# Reading the interface between a minibinder and a nitroreductase

The target is a nitroreductase from the Terrabacteria group: MNDWQKRNQQVIEDFRAHAGHVEGWSPLVLITMKGAKTGQERIVPLMRVQDGDRVLAVASKGGSPKHPEWYNNLVANPDVTVENGHDTYPATARILTGTEREKAFELAAKVFPPYAEYQQKTSREIPVFAIERTAK

The starting design is a 72-residue minibinder: ELSRLYRYITRRFGELRREGFVKLARNFQLQFVNENAPELERAETDPAAYDAIVANFESYIAAFARALRRHR

Computed backbone of the complex, before any changes:
């Protein structure tokens, strides 16, 4: 495991040990997704952006003209597992469009102001996924 | 022993933490790593990839700092 992978693993362990409350961090969620190329499960810790009963995932890549790799995973394999606080549940990732996307992006930018700066850096409309609990 | 790239990025986050953005700086580092994992891995052995990811990182951190100062 390289240094970056070791750091991510530590974050995941701390998250799970403290029901999602890692001291010194803003709130996180864990999204377990299937790799688009490998088919292997990957746990991706993301900033928690709560939108009612769903969480949002913003594929900003800092305003890069390209999407982050995990964007491809969610497009290919939208059925995921969410860990949010004490709650672990199945969910479906849905890319947002139109007015729904605009409102979600505004909400996300209130939680993490740099998202608005990142959007200014690129002509790419930064994708926003809603991660919605799957009905049983 | 930590890699040159890891030490560089960690130092720059230390500078943001002294500016008072402690919690968000940690989440920012996590997001950058998760969004750029292949580029970061290549940068460990490829000097051109190293230069590219450093430039990308510095652009990220400038936008991050600008946004947070605007919201103080």
């Amino acid at each position: 495991m390289n240094d970056w992978q070791k750091r991510n693993q530590q974050v995941i362990e701390d998250f799970r040990a403290h029901a999602g409350h890692v001291e010194g961090w803003s709130p996180l969620v864990l999204i377990t997704m299937k790799g688009a190329k490998t088919g292997q499960e990957r746990i991706v810790p993301l900033m928690r952006v709560q939108d009612g009963d769903r969480v949002l995932a913003v594929a900003s890549k800092g305003g890069s003209p390209k999407h982050p790799e995990w964007y491809n995973n969610l497009v290919a394999n939208p059925d995921v597992t969410v860990e949010n606080g004490h709650d672990t549940y199945p969910a479906t990732a849905r890319i947002l469009t139109g007015t729904e996307r605009e409102k979600a992006f505004e909400l996300a930018a209130k939680v993490f102001p740099p998202y608005a700066e990142y959007q200014q850096k690129t002509s790419r409309e930064i994708p926003v996924f809603a991660i919605e609990r799957t009905a049983k | 022993e930590l890699s040159r790239l890891y030490r560089y990025i960690t130092r720059r986050f230390g500078e943001l933490r002294r500016e008072g953005f402690v919690k968000l700086a940690r989440n920012f580092q996590l997001q950058f790593v998760n969004e750029n994992a292949p580029e970061l891995e290549r940068a460990e052995t490829d000097p051109a990839a190293y230069d590219a990811i450093v430039a990308n990182f510095e652009s990220y951190i400038a936008a991050f700092a600008r946004a947070l100062r605007r919201h103080r």

Binder helix 1 lies against target D3 and W4. Helix 2 crosses the target's hydrophobic W25 and P45 and reaches its loop at S60 and K61. Helix 3 covers target F112, P113 and P114, beside the charged E117 and K121.

All structures and binding outcomes here come from computation, not experiment. Each variant is built on and compared with the incumbent, the best design so far. Mutations always refer to the binder.

## 1. N56E

Assume N56E is introduced: is binding predicted to drop? No, it is predicted to stay level, and the starting design remains the incumbent. Binder N56, in helix 3, has no steady target contact, and glutamate only grazes target K61 and S64. Binder N36 gains a hydrogen bond to target K61, without evident benefit.

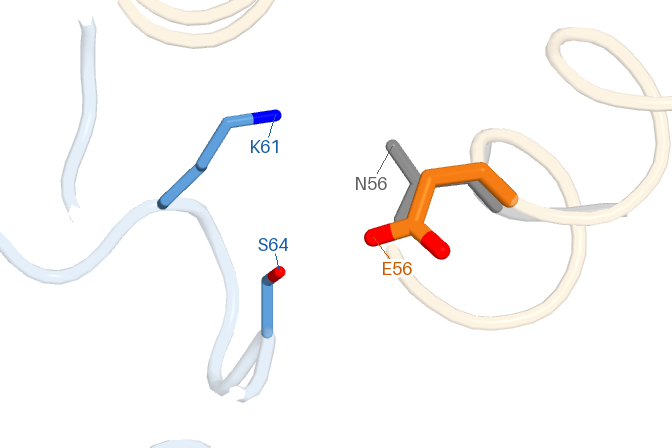
N56E near target K61 and S64, with the old side chain gray, the new one orange and target residues blue. These views use one predicted model apiece and draw its polar contacts as dashes; only those that persist from model to model count as bonds in the text.

## 2. K23E

Would K23E count as an affinity-maturing change? No, predicted affinity stays flat, so the incumbent stands. In helix 2, lysine rests against target G24, W25 and S26, while glutamate keeps G24 and W25. Since reversing the charge matters so little, these contacts probably depend little on the side chain's charged tip.

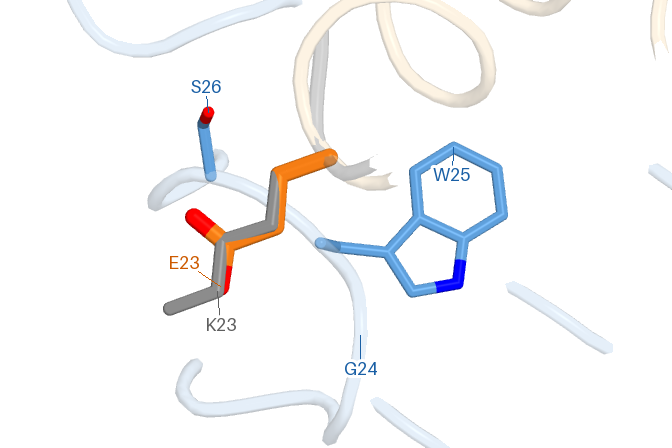
K23E beside target G24, W25 and S26.

## 3. E35V, R66Y and A67S

Do E35V, R66Y and A67S make the association less stable? Yes, the modelled association is less stable, and none is kept.

In helix 2, binder E35 hydrogen-bonds to target S60 and the K61 backbone. In helix 3, binder R66 forms a salt bridge with target E117, and binder A67 nestles against target P113, P114 and E117. The variant cannot be placed reliably, so its contacts are unknown. Losing the carboxylate or the salt bridge could hurt, but no single mutation can be blamed.

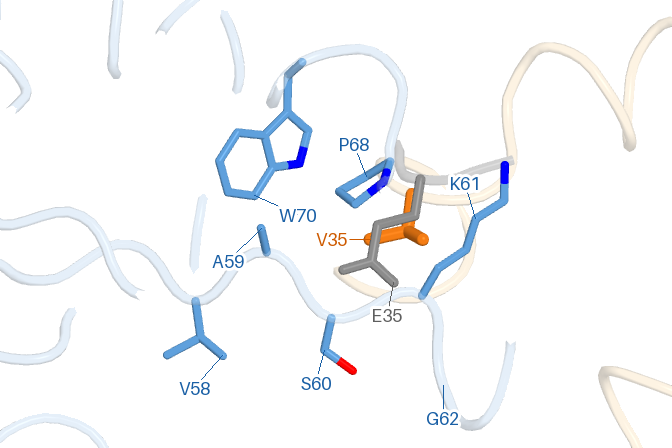
E35V among target S60, K61, P68 and W70.

## 4. N36E, L40V and S59Q

Is the variant with N36E, L40V and S59Q a weaker or stronger partner? Weaker, by prediction, so the incumbent holds.

In helix 2, binder E36 turns asparagine's faint contact with target K61 into a salt bridge, and V40 meets target W4 as leucine does. In helix 3, binder Q59 loses serine's hydrogen bond to target K121. Binder E35 also loses its bond to target S60. The losses may outweigh the new charge pair, though the effects cannot be separated.

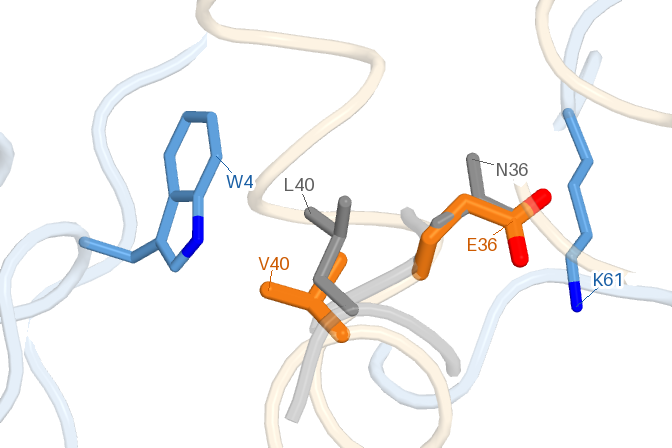
N36E and L40V with target K61 and W4.

## 5. F28A

Would F28A be a gain or a loss for binding? A large predicted gain, and this variant becomes the incumbent.

Phenylalanine and alanine both touch target F112 from helix 2, so the contact changes lie elsewhere. In helix 3, binder Y60 leaves target K61 and meets target Y118, while binder L68 reaches target P114. One plausible reading is that the bulky ring crowds the interface, and a methyl group lets helix 3 settle against the target. A larger hydrophobic side chain helps only where there is room for it.

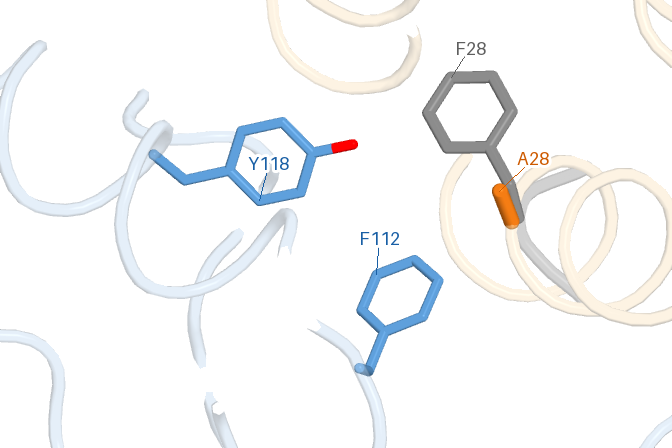
F28A with target F112 and Y118.

## 6. L30K

In your view, is L30K a gain or a loss? Seemingly a large loss in predicted binding, so leucine stays. Binder L30, in helix 2, sits among the target's nonpolar V11, W25 and P45. No dependable arrangement emerges for the lysine variant. The likely difficulty is that burying a charge strips away its water without supplying a partner.

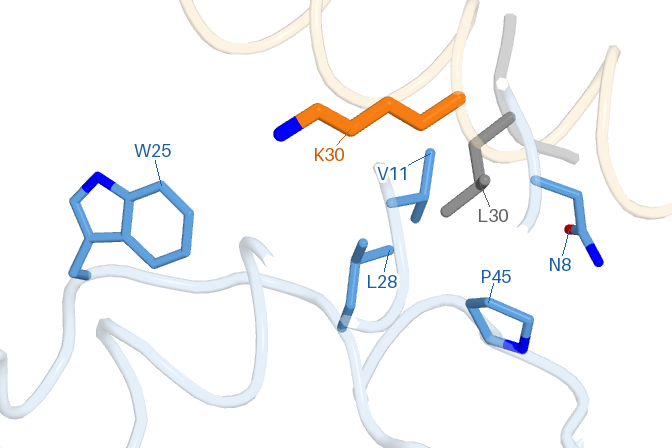
L30K among target V11, W25, L28 and P45.

## 7. E35R

Suppose E35R is introduced: is binding predicted to drop? Yes, sharply, and the incumbent is unchanged. Besides its hydrogen bonds to target S60 and the K61 backbone, binder E35 lies against target K61 and P68. The arginine variant's placement is uncertain. A longer, positive hydrogen-bond donor probably suits this site poorly, since the backbone offers a bond to an acceptor and a lysine is nearby.

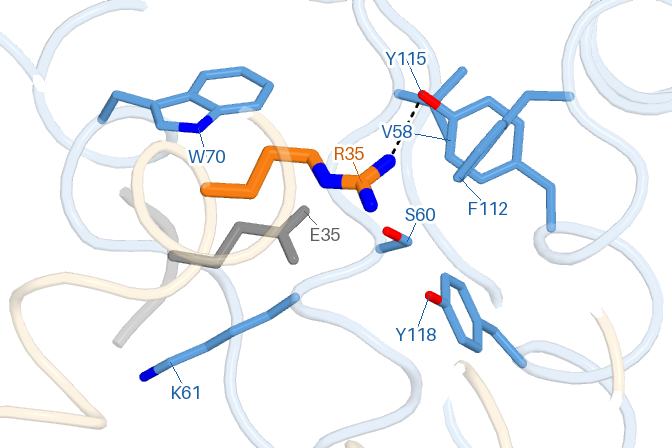
E35R near target S60, K61, W70 and Y115.

## 8. E35D

Would E35D be considered affinity-maturing? Yes, predicted affinity improves, and E35D joins F28A in the incumbent. Aspartate keeps the hydrogen bond to the target's K61 backbone and the contacts with K61 and P68, but trades the bond to target S60 for one to target W70. The charge is unchanged and the side chain is one methylene shorter, which suggests that the carboxylate fits better at this reach.

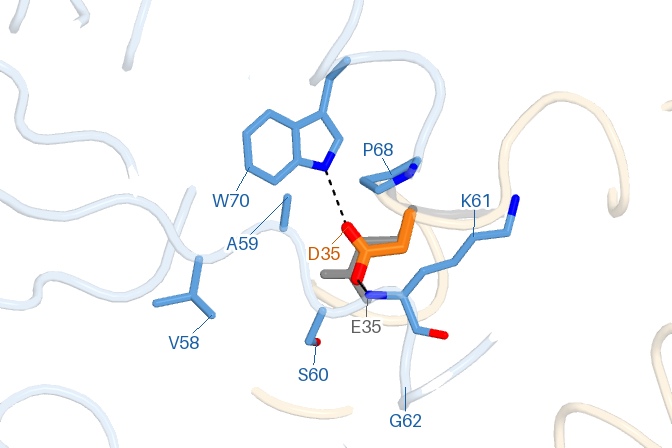
E35D among target S60, K61, P68 and W70.

## 9. N56E

Does N56E make the present incumbent's association less stable? No, computed stability is about the same, and asparagine stays. Binder N56 skims target S64, and glutamate skims both S64 and K61. As in variant 1, binder N36 gains a hydrogen bond to target K61, while here binder K23 loses target S26. Position 56 appears peripheral in both backgrounds.

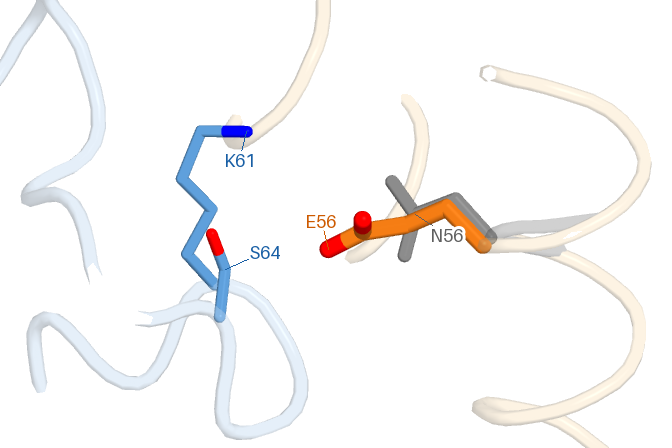
N56E beside target K61 and S64.

## 10. L2P

Is the L2P variant a weaker or stronger partner? Apparently neither, as modelled, and it is set aside. Leucine, in the binder's opening loop, leans on target D3, whereas proline hardly reaches it. That contact seems to contribute little, and a loop can often accommodate proline's restricted backbone.

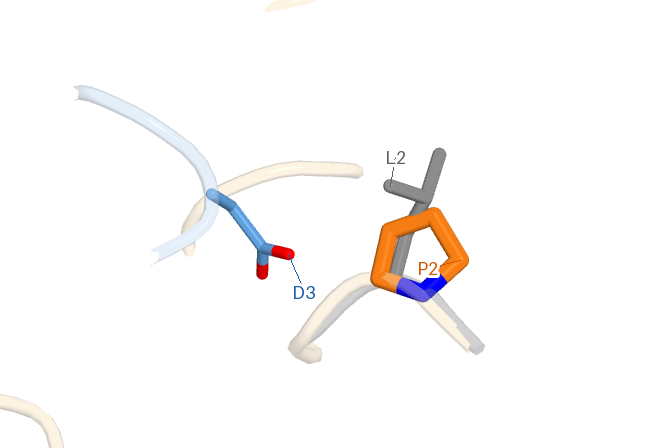
L2P next to target D3.

## 11. R70K

Would R70K be a gain or a loss? Neither is predicted, so arginine remains. Both side chains form a salt bridge from helix 3 to target E117, and binder R66 adds close contact with that glutamate. Lysine's positive charge appears to serve as well as arginine's.

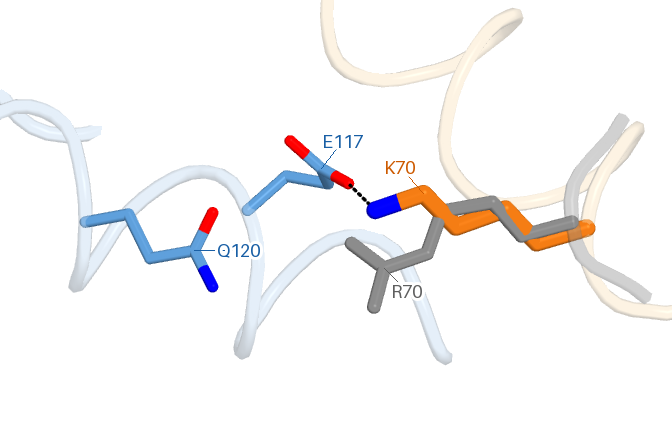
R70K with target E117 and Q120.

## 12. E1S, L24P and L68M

Would you call E1S, L24P and L68M together a gain or a loss? Seemingly a gain in predicted binding, and all three enter the incumbent.

At the binder's tip, serine only brushes target D3, as glutamate does. In helix 2, proline gives up most of leucine's contact with target F112, and binder K23 and N27 lose target S26. In helix 3, the incumbent's L68 has no steady contact, but methionine settles against target P114. Its flexible, nonpolar chain may suit that ring, although no variant isolates its contribution.

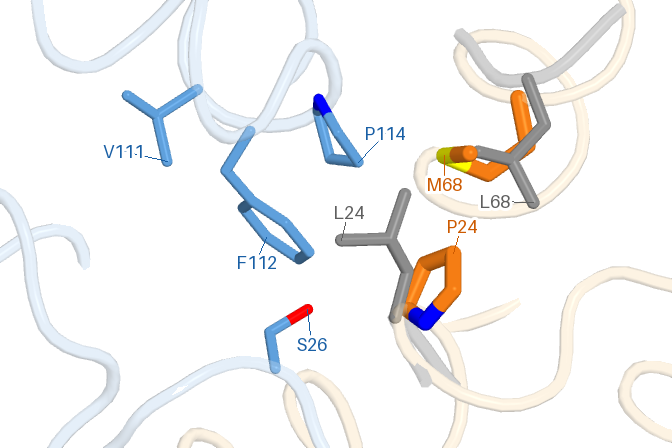
L24P and L68M with target S26, F112 and P114.

## 13. S1Q, L2P and S59D

Assume S1Q, L2P and S59D are introduced: is binding predicted to drop? No, it is predicted to hold level, and none is carried forward. Binder positions 1 and 2 stay at the fringe of target D3. In helix 3, aspartate replaces serine's hydrogen bonding to target K121 with a salt bridge, and binder Q31 gains contact with target F112. Exchanging one polar link for another may be a roughly even trade.

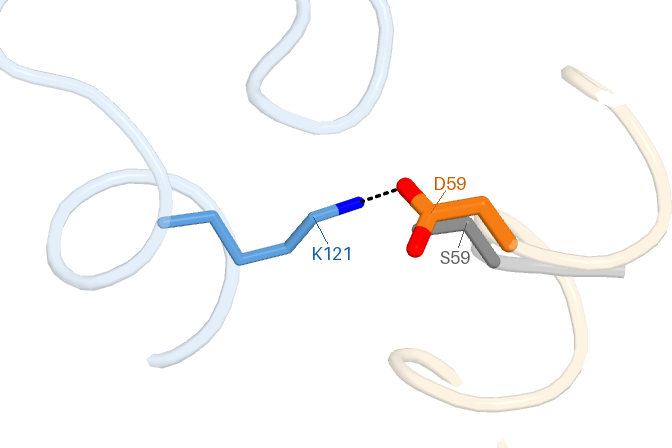
S59D beside target K121.

## 14. S3K, L40S and H71Y

Would S3K, L40S and H71Y mature affinity? No, they severely erode predicted affinity, and the incumbent stands.

Binder S3, in the opening loop, makes a backbone hydrogen bond with target D3. Binder L40 rests on target W4, and binder H71, at the end of helix 3, meets target P113. The variant yields no trustworthy bound structure. A small polar serine would plausibly cover tryptophan poorly, but either accompanying mutation could also be responsible.

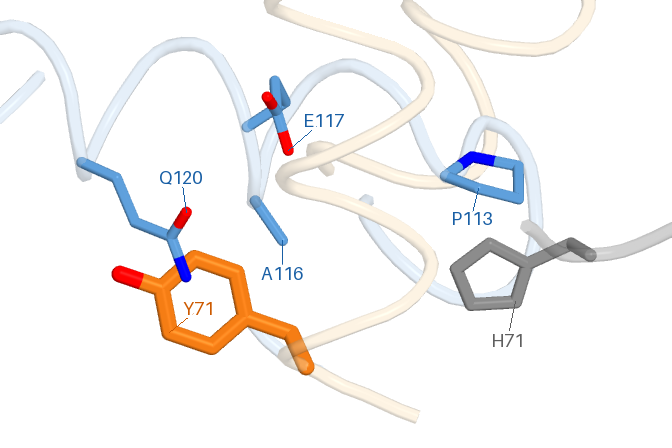
H71Y, with the variant laid onto the earlier design's pose, near target P113, A116, E117 and Q120.

## 15. L2V, Y6F and R26S

Do L2V, Y6F and R26S destabilize the association? No, modelled stability is about the same, and the incumbent is retained.

Binder position 2 stays marginal to target D3. In helix 1, phenylalanine keeps tyrosine's contacts with target D3, W4 and R7, suggesting that the hydroxyl is dispensable. In helix 2, arginine lies along target G24 and W25, while serine keeps W25 and hydrogen-bonds to the G24 backbone. Binder N27 also regains target S26, yet the added contacts bring no clear advantage.

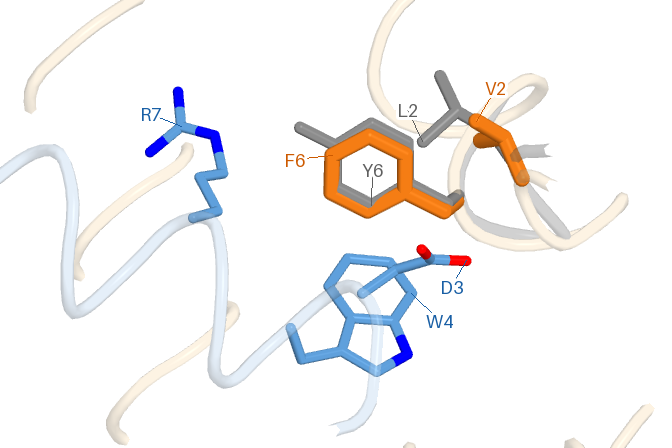
Y6F and L2V with target D3, W4 and R7.

## 16. L30K, S59T and F64D

Is the variant with L30K, S59T and F64D a weaker or stronger partner? Far weaker, the prediction indicates, and it is dropped.

Binder L30 fits among target V11, W25, P45 and L46. In helix 3, binder S59 hydrogen-bonds to target K121, and binder F64 covers target F112 and P114. The new contacts cannot be assigned with confidence. L30K alone is very damaging in variant 6 and may suffice here. Aspartate facing a nonpolar patch could add to the cost, but neither F64D nor S59T is tested alone.

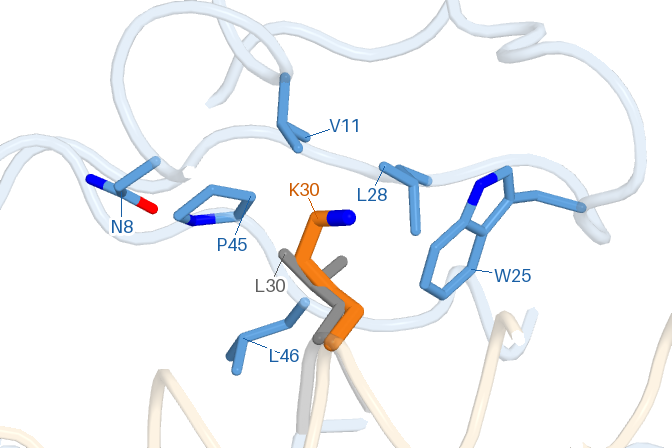
L30K among target V11, W25, P45 and L46.

## What this target wants

The best design is variant 12, which carries E1S, L24P, F28A, E35D and L68M and is predicted to bind far better than the start: SLSRLYRYITRRFGELRREGFVKPARNAQLQFVNDNAPELERAETDPAAYDAIVANFESYIAAFARAMRRHR

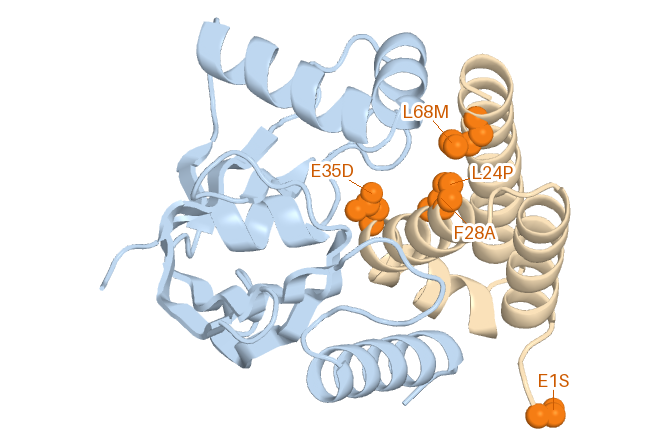
The whole final complex, with the target pale blue, the binder pale orange and side chains that differ from the start as orange spheres.

The clearest predicted preferences lie in binder helix 2. Position 28 favors small alanine over phenylalanine beside target F112. Position 30 favors a nonpolar side chain against target V11, W25 and P45. Position 35 favors a short carboxylate that accepts hydrogen bonds from target W70 and the K61 backbone.

Other features appear in the modelled interface but are less directly tested. Binder L5, Y6, I9, V33 and L40 surround target W4 with hydrophobic surface, and binder N34 hydrogen-bonds to target N8 and the P45 backbone. Binder F64, A67 and M68 cover target P114, while the positive binder residues R66 and R70 pair with target E117. Binder S59 and Y60 supply hydrogen bonds to target K121 and Y118.

Binder positions 2, 23 and 56 tolerate the mutations tried, and position 70 accepts either arginine or lysine. The predictions favor preserving the nonpolar cover while avoiding a bulky ring at 28, a buried charge at 30 and a long, positive side chain at 35.